# Reading a minibinder interface on VapC

A leucine on a target helix, flanked by an alanine and another leucine, marks the site studied here. The target is the tRNA(fMet)-specific endonuclease VapC from Bacteroidota, and the binder has 93 residues. All structures and outcomes come from computational modelling, so real binding may differ.

Target sequence: MNLLLDTNILIYLIKDPSSQLLENVINPNKENILVSVISIGELKSIALQNNWGVRKLQTVETVLDKVSIVEVSESLINTYAEIDAFSQRRNPSYTDYPFSTPRNMGKNDLWIASTAALLGLKVVTTDADFNHLHQIFIEVQTVKPDLFRS

Starting binder: IPIWKKRKKLSEMFLAVLIKLQKLRRKRKKEEDDDDGDDPDSPRRRRRRRRNNEDDEEEEEEEEDLERIRKLARELLKKVSESFDDYLKSAAQ

Predicted starting complex, target first:
Amino acid sequence: MNLLLDTNILIYLIKDPSSQLLENVINPNKENILVSVISIGELKSIALQNNWGVRKLQTVETVLDKVSIVEVSESLINTYAEIDAFSQRRNPSYTDYPFSTPRNMGKNDLWIASTAALLGLKVVTTDADFNHLHQIFIEVQTVKPDLFRS
Amino acid sequence: IPIWKKRKKLSEMFLAVLIKLQKLRRKRKKEEDDDDGDDPDSPRRRRRRRRNNEDDEEEEEEEEDLERIRKLARELLKKVSESFDDYLKSAAQ
Repeated sequence: MNLLLDTNILIYLIKDPSSQLLENVINPNKENILVSVISIGELKSIALQNNWGVRKLQTVETVLDKVSIVEVSESLINTYAEIDAFSQRRNPSYTDYPFSTPRNMGKNDLWIASTAALLGLKVVTTDADFNHLHQIFIEVQTVKPDLFRS
Repeated sequence: IPIWKKRKKLSEMFLAVLIKLQKLRRKRKKEEDDDDGDDPDSPRRRRRRRRNNEDDEEEEEEEEDLERIRKLARELLKKVSESFDDYLKSAAQ
């Protein structure tokens, strides 16, 4: 199953330029790796805010050479609406929800989830923001932050 | 069957086209950066101007191929989206 990395996973890959995290933890099956243009925007904002130097920016380019970028398009609109309405427990196509409290997902997470659902990608993430969608709209792989330590 | 499994063939075709498109765009960007060095009197500019008709035709063909691949990617993504909408309607009841 091809992968869609969230912004935090992408940042961790920049911190580990040896590719060992990518090869052994994130993508052991050597699937195609994709990243949403949304996450690229967030990454570049973080780089500007933290005044990243030439060496770190070169590492960004090295990591981005290993991934394919997916743009946001009109083709995602219906999927976005379905996922957001489901997350808020107000999608008329669904009678059962694996969660009781309506969730107002972050807009960037909605676009990432919509991309994964439409294209059949597995979301790789460090947090729980996608868990209510797991095995309903998308497949979620949660990576524990302690795996990024030696 | 989960929603994310129903569209495997069309989504795989789109992803293959997307990956190919991105590789071609990286190759062209790298060649432009290498050729456009900081020298304003660059011999590379003279070399480009002295290109023969075969070089011009090759560059034109690459531009047309890139646009054809972009069009294919857009058409495939539209079909993936339409197939997904149809599935969502059938899952509704």

Every mutation is in the binder, and each round is compared with the parent, the best design so far.

## The third helix and its neighbours

Round 1. What does L77A do in the binder's third helix?

Prediction: The modelled interface deteriorates sharply. Binder Leu77 rests against target Ser75, and with alanine there the binder has no reliable placement. Alanine suits a helix, so the likely problem is the lost nonpolar bulk.

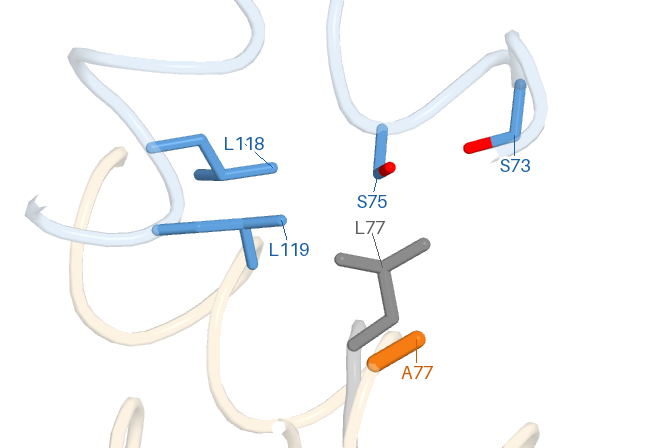
L77A near target Ser75 and Leu118, with the old side chain gray, the new one orange and target residues blue. Only one of the repeated predictions is pictured each time, with dashes for its possible hydrogen bonds; the text counts only contacts that most of the models share.

Round 2. How do I19F, L77V and V80F fare together?

Prediction: They score below the parent. Binder Ile19, Leu77 and Val80 originally touch target Asn32, Ser75 and Leu118, respectively, but the variant's position is uncertain. The phenylalanines may crowd the interface, or the shorter valine may fit poorly.

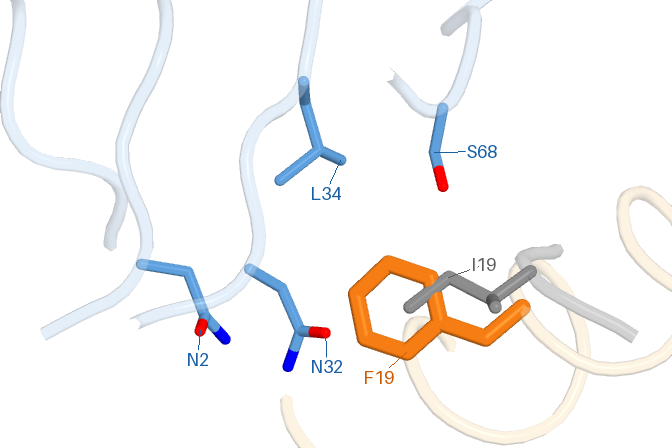
I19F beside target Asn32, Leu34 and Ser68.

Round 3. What follows from I3F, L77S and L88R?

Prediction: The variant comes out behind, with no dependable binding arrangement. Binder Ile3 has no lasting contact to lose, whereas Leu77 meets target Ser75 and Leu88 meets target Glu82. Arginine could in principle pair with that glutamate, but small, polar serine is probably a poor substitute for Leu77.

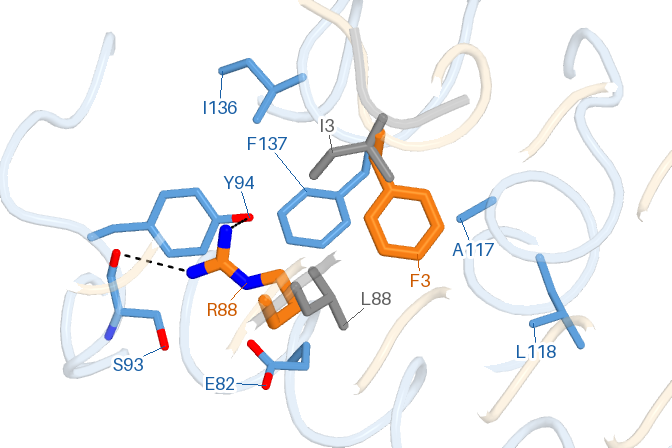
L88R and I3F with target Glu82, Tyr94, Leu118 and Phe137.

## The first helix and the interface edges

Round 4. Where do L15I, K29R and A92R leave the design?

Prediction: The modelled interface improves, and this variant becomes the parent. In the first helix, binder Ile15 keeps the leucine's contact with target Leu34 but lets go of Leu121. Binder Arg29 forms a salt bridge to target Asp65, where lysine had no steady partner. Binder Arg92 keeps alanine's contact with target Ser93, adds a hydrogen bond to it and pairs with Glu82. The new charge pairs plausibly explain the gain, though no mutation is tested alone.

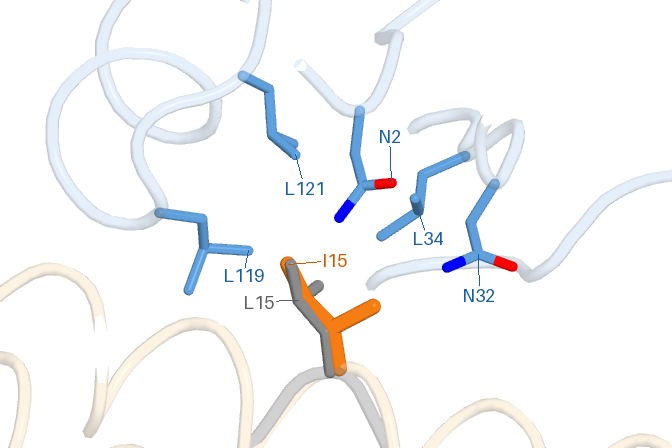
L15I among target Asn32, Leu34 and Leu121.

Round 5. What is the effect of L18A, I19V and L77G?

Prediction: They are expected to destabilize the complex severely, and the model cannot place the binder with confidence. All three shorten binder side chains, which had met target Ser68, Asn32 and Ser75, respectively. Glycine may also loosen the third helix.

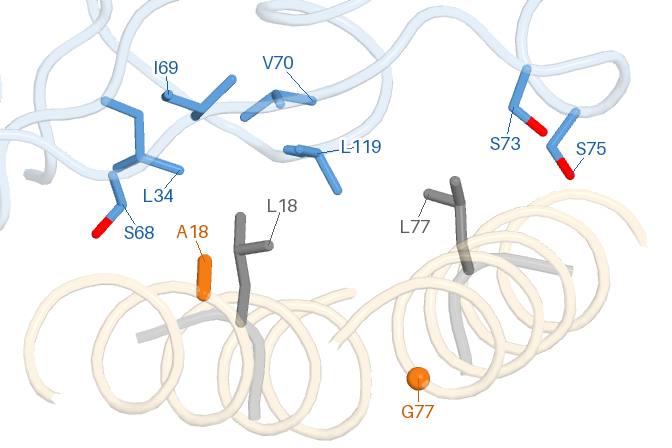
L18A and L77G near target Ser68, Val70 and Ser75.

Round 6. How does the complex respond to R29K, L77P and K78R?

Prediction: It falls far behind and has no trustworthy pose. In the parent, binder Arg29 pairs with target Asp65, while Leu77 rests on target Ser75 and Lys78 only grazes it. The lysine and arginine swaps preserve charge, so proline, which interrupts a helix's hydrogen bonding, is the likeliest cause.

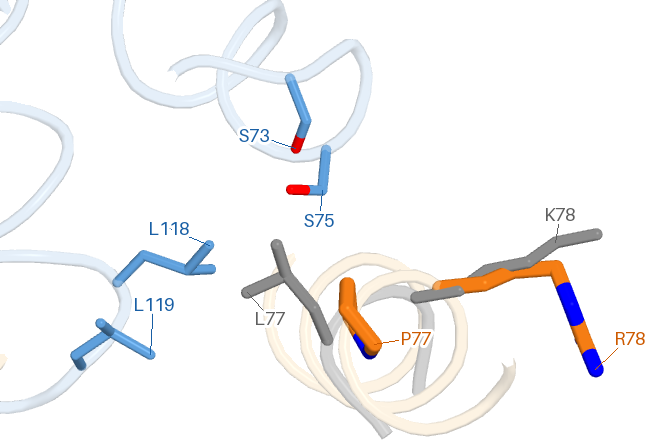
L77P and K78R beside target Ser73, Ser75 and Leu118.

Round 7. What happens with F14M, I15Q and R29Q?

Prediction: The modelled interaction gets much weaker, leaving the binder's placement unresolved. The mutations remove the ring lying on target Leu119, put a polar amide where isoleucine met target Leu34, and neutralize the partner of target Asp65. Any of these could contribute.

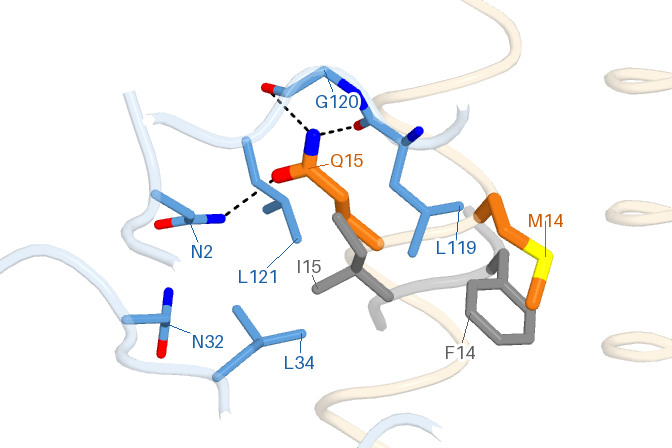
I15Q and F14M near target Leu34, Leu119 and Leu121.

Round 8. How do S11R, F14H and F84V compare with the parent?

Prediction: They score below it. Binder Arg11 keeps serine's contacts with target Leu118 and Leu119 and adds a hydrogen bond to the Ala117 backbone. Binder His14 still touches target Leu119 but is more polar than phenylalanine, and Val84 holds target Leu118 while losing Thr79. Poorer nonpolar coverage may outweigh the gains, which include a salt bridge from binder Arg74 to target Glu71.

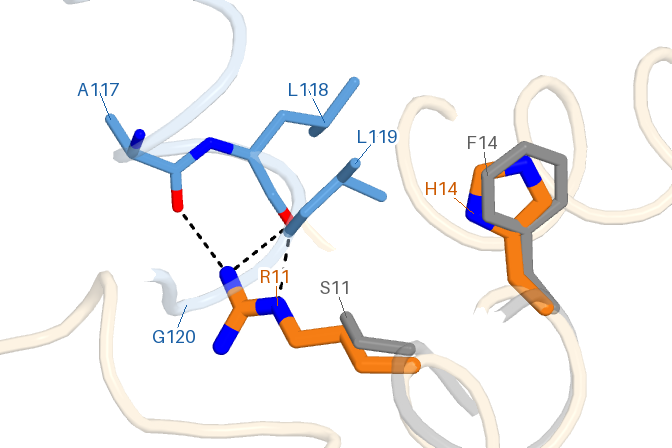
S11R and F14H against target Ala117, Leu118 and Leu119.

## Polar contacts along both helices

Round 9. What do I19K, D33R and L88M bring?

Prediction: The design comes out ahead, and all three mutations are carried forward. Binder Lys19 lies against target Asn32 as isoleucine did, and also hydrogen bonds to it. Binder Arg33 only brushes target Glu61, though replacing a contactless aspartate with a positive charge may suit this acidic edge. Binder Met88 preserves leucine's contact with target Glu82, and Leu77 now reaches target Leu118.

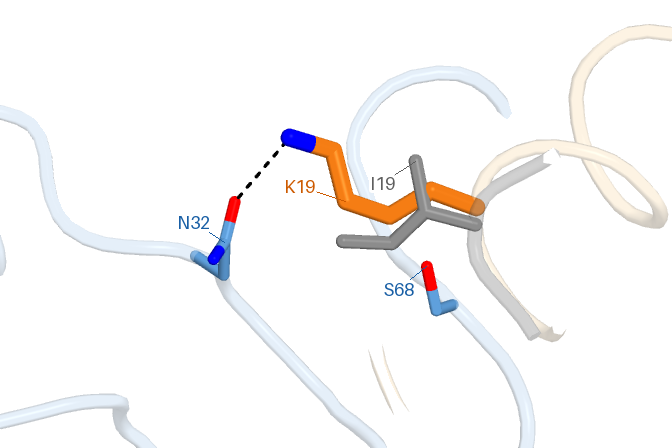
I19K beside target Asn32 and Ser68.

Round 10. What results from Q22S, S81Y and M88R?

Prediction: The modelled interface deteriorates. Binder Ser22 loses glutamine's hydrogen bond to the target Val67 backbone. Binder Tyr81 trades target Ser75 for a hydrogen bond to Asn78, while binder Asp85 loses its hold on that asparagine and Phe84 leaves target Thr79. The bulky tyrosine may be displacing its neighbours. Binder Arg88 turns methionine's contact with target Glu82 into a salt bridge, which does not rescue the combination.

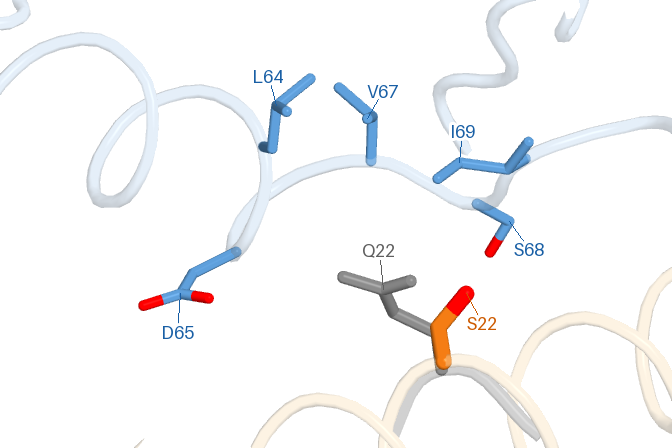
Q22S near target Val67, Ser68 and Ile69.

Round 11. What does L18N do by itself?

Prediction: The modelled interaction gets stronger, making this the new parent. Binder Leu18 rested on target Val70, whereas Asn18 hydrogen bonds to the backbone of target Ile69. An amide probably suits the exposed backbone of this strand. Nearby, binder Gln22 shifts from target Val67 to Ile69, and Arg26 gains a salt bridge to target Glu61.

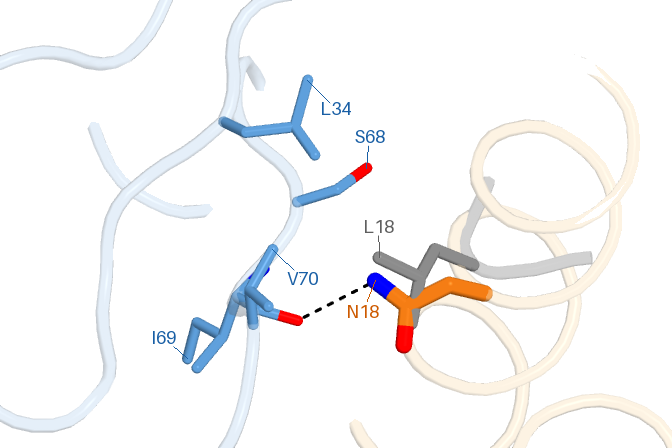
L18N alongside target Ser68, Ile69 and Val70.

Round 12. Where do R26Y, F84Y and M88N land?

Prediction: They land behind the parent. Binder Tyr26 hardly reaches target Glu61 and Asp65, both of which arginine paired with, and binder Lys30 also loses its bridge to Asp65. Binder Tyr84 keeps target Thr79 and Leu118 but drops Glu82. Binder Asn88 hydrogen bonds to target Glu82, giving up methionine's packing there and on Tyr94. Lost charge pairing is a plausible main cost.

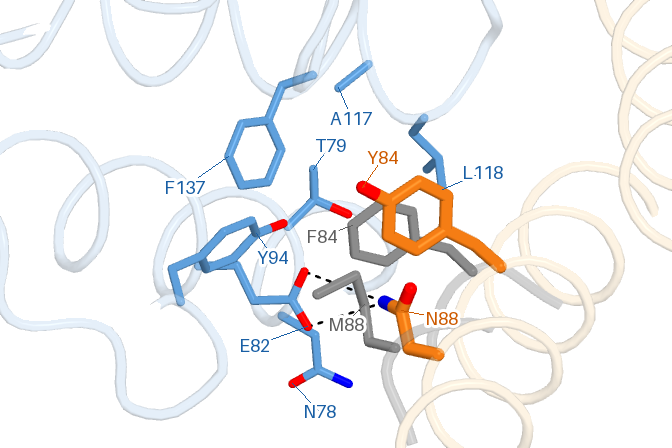
F84Y and M88N with target Thr79, Glu82, Tyr94 and Leu118.

## Around target Leu118

Round 13. How do L77Y, F84L and R92H affect the complex?

Prediction: They are expected to destabilize it greatly, and no convincing pose emerges. In the parent, binder Leu77 and Phe84 both cover target Leu118, while Arg92 pairs with target Glu82. Tyrosine may be too large, leucine offers less surface than phenylalanine, and histidine is usually uncharged.

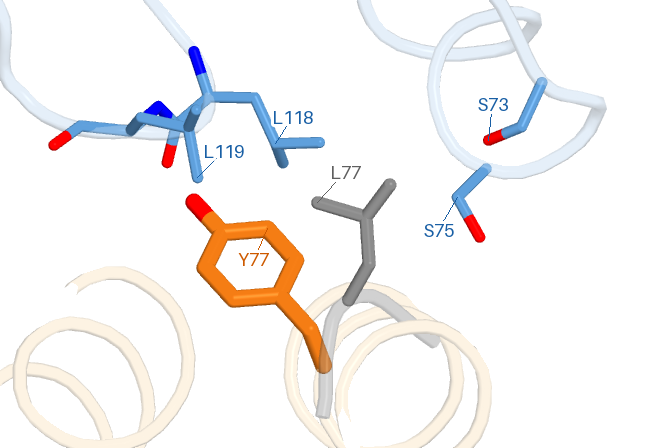
L77Y near target Ser75 and Leu118, with the variant laid onto the earlier design's pose.

Round 14. What comes of R28I, S81A and A91K?

Prediction: The variant scores above the parent and replaces it. Binder Ala81 gives up serine's hydrogen bond to the target Ser75 backbone, but stays against that residue and also touches Leu118. Binder Lys91 lies along target Ser93 and Tyr94, where alanine made no steady contact. Added packing may explain the gain. Binder position 28 has no steady partner before or after, so contacts say nothing about its role.

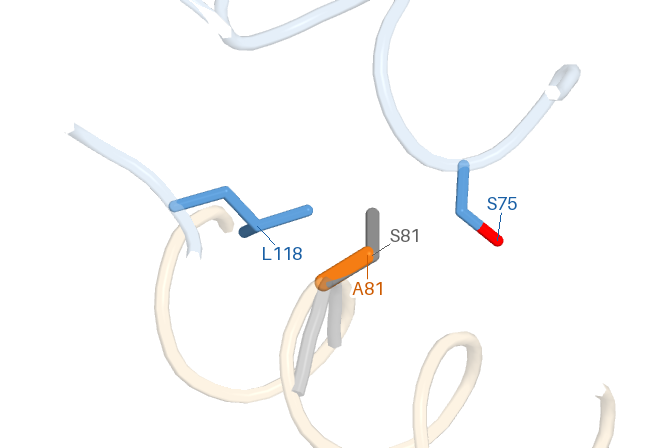
S81A beside target Ser75 and Leu118.

Round 15. What do R7M, Q22S and L77A change?

Prediction: The modelled interface deteriorates badly. Binder Met7 still touches target Leu118 but cannot make arginine's hydrogen bonds to the Ala117 and Leu118 backbone. Binder Ser22 keeps the hydrogen bond to target Ile69, with its packing moving to Ser68. Binder Ala77 loses target Leu118 and scarcely meets Ser75. Given round 1, L77A could account for much of the drop.

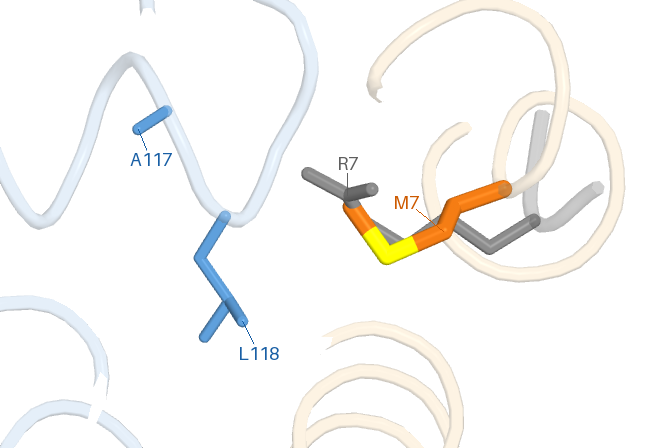
R7M next to target Ala117 and Leu118.

## The acidic patch and the N-terminal loop

Round 16. How do R26N, K30R and L77A fare?

Prediction: They come out far behind. Binder Asn26 loses arginine's contacts with target Glu61, Leu64 and Asp65, and Arg30 fails to keep lysine's bridge to Asp65 despite its charge. Binder Ala77 only skims target Ser75, and it, Ala81 and Phe84 all lose target Leu118. Both helices seem to loosen their grip.

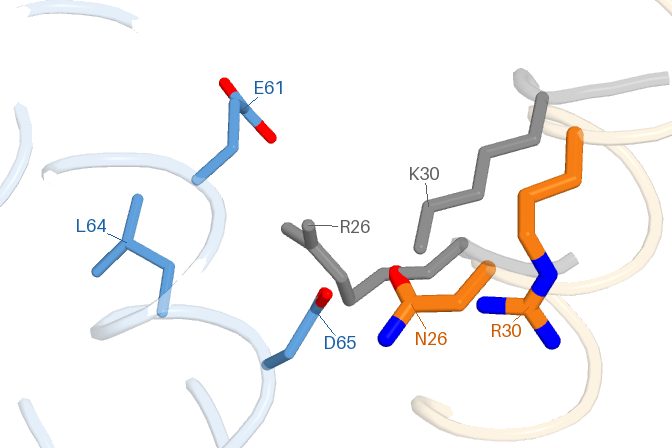
R26N and K30R near target Glu61, Leu64 and Asp65.

Round 17. What does W4E do in the binder's N-terminal loop?

Prediction: The modelled interaction gets weaker, so the parent stays. Binder Trp4 lies against target Met1, Gly120 and Ile138 and hydrogen bonds to the Ala117 backbone, while Glu4 makes no lasting contact. Binder Ile1 also loses target Gln135 and Ile138. The broad indole ring probably anchors this loop in a way a charged side chain cannot.

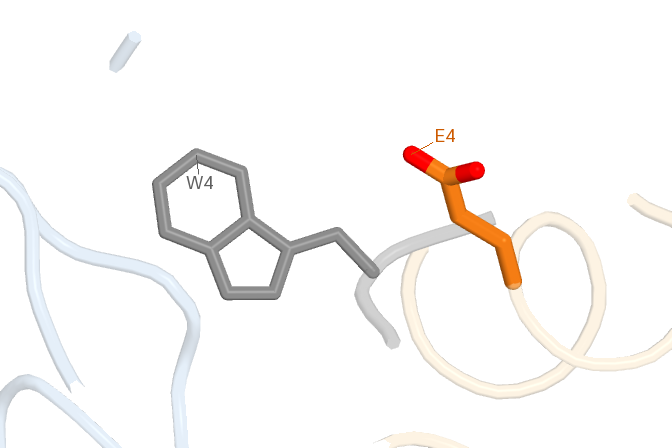
W4E, with the old binder laid onto the new pose and no target residue close enough to be drawn.

## What this target wants

The best design is the one from round 14. It scores far above the start and has a confidently predicted interface, carrying L15I, L18N, I19K, R28I, K29R, D33R, S81A, L88M, A91K and A92R.

Final binder: IPIWKKRKKLSEMFIAVNKKLQKLRRKIRKEERDDDGDDPDSPRRRRRRRRNNEDDEEEEEEEEDLERIRKLARELLKKVAESFDDYMKSKRQ

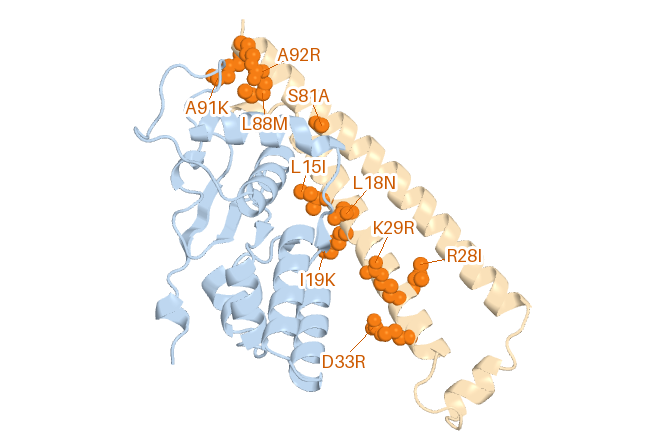
The final complex, with the target pale blue, the binder pale orange and side chains that differ from the start as orange spheres.

The predictions favor nonpolar cover for target Leu118, supplied by binder Leu77, Val80, Ala81 and Phe84, with Phe14 on target Leu119 and Ile15 on target Leu34. Single mutations support leucine over alanine at binder position 77, tryptophan over glutamate at 4, and asparagine over leucine at 18. The other preferences are inferred from combinations.

Around that core, the predictions favor hydrogen bonding side chains: binder Asn18 and Gln22 for the target Ile69 backbone, Arg7 for the target Ala117 and Leu118 backbone, Lys19 for target Asn32, and Asp85 for target Asn78. The acidic edges suit long, positive side chains, with binder Arg26 and Lys30 at target Glu61 and Asp65, Arg25 at target Glu71, and Arg92 at target Glu82. Binder Met88 and Lys91 add packing on target Tyr94.

Above all, the predictions argue against replacing binder Leu77, since every variant that does so falls behind. They also discourage a negative charge at binder position 4, a bulky ring at 81, loss of the positive charge at 26, and trading away nonpolar cover at 14, 15 and 84.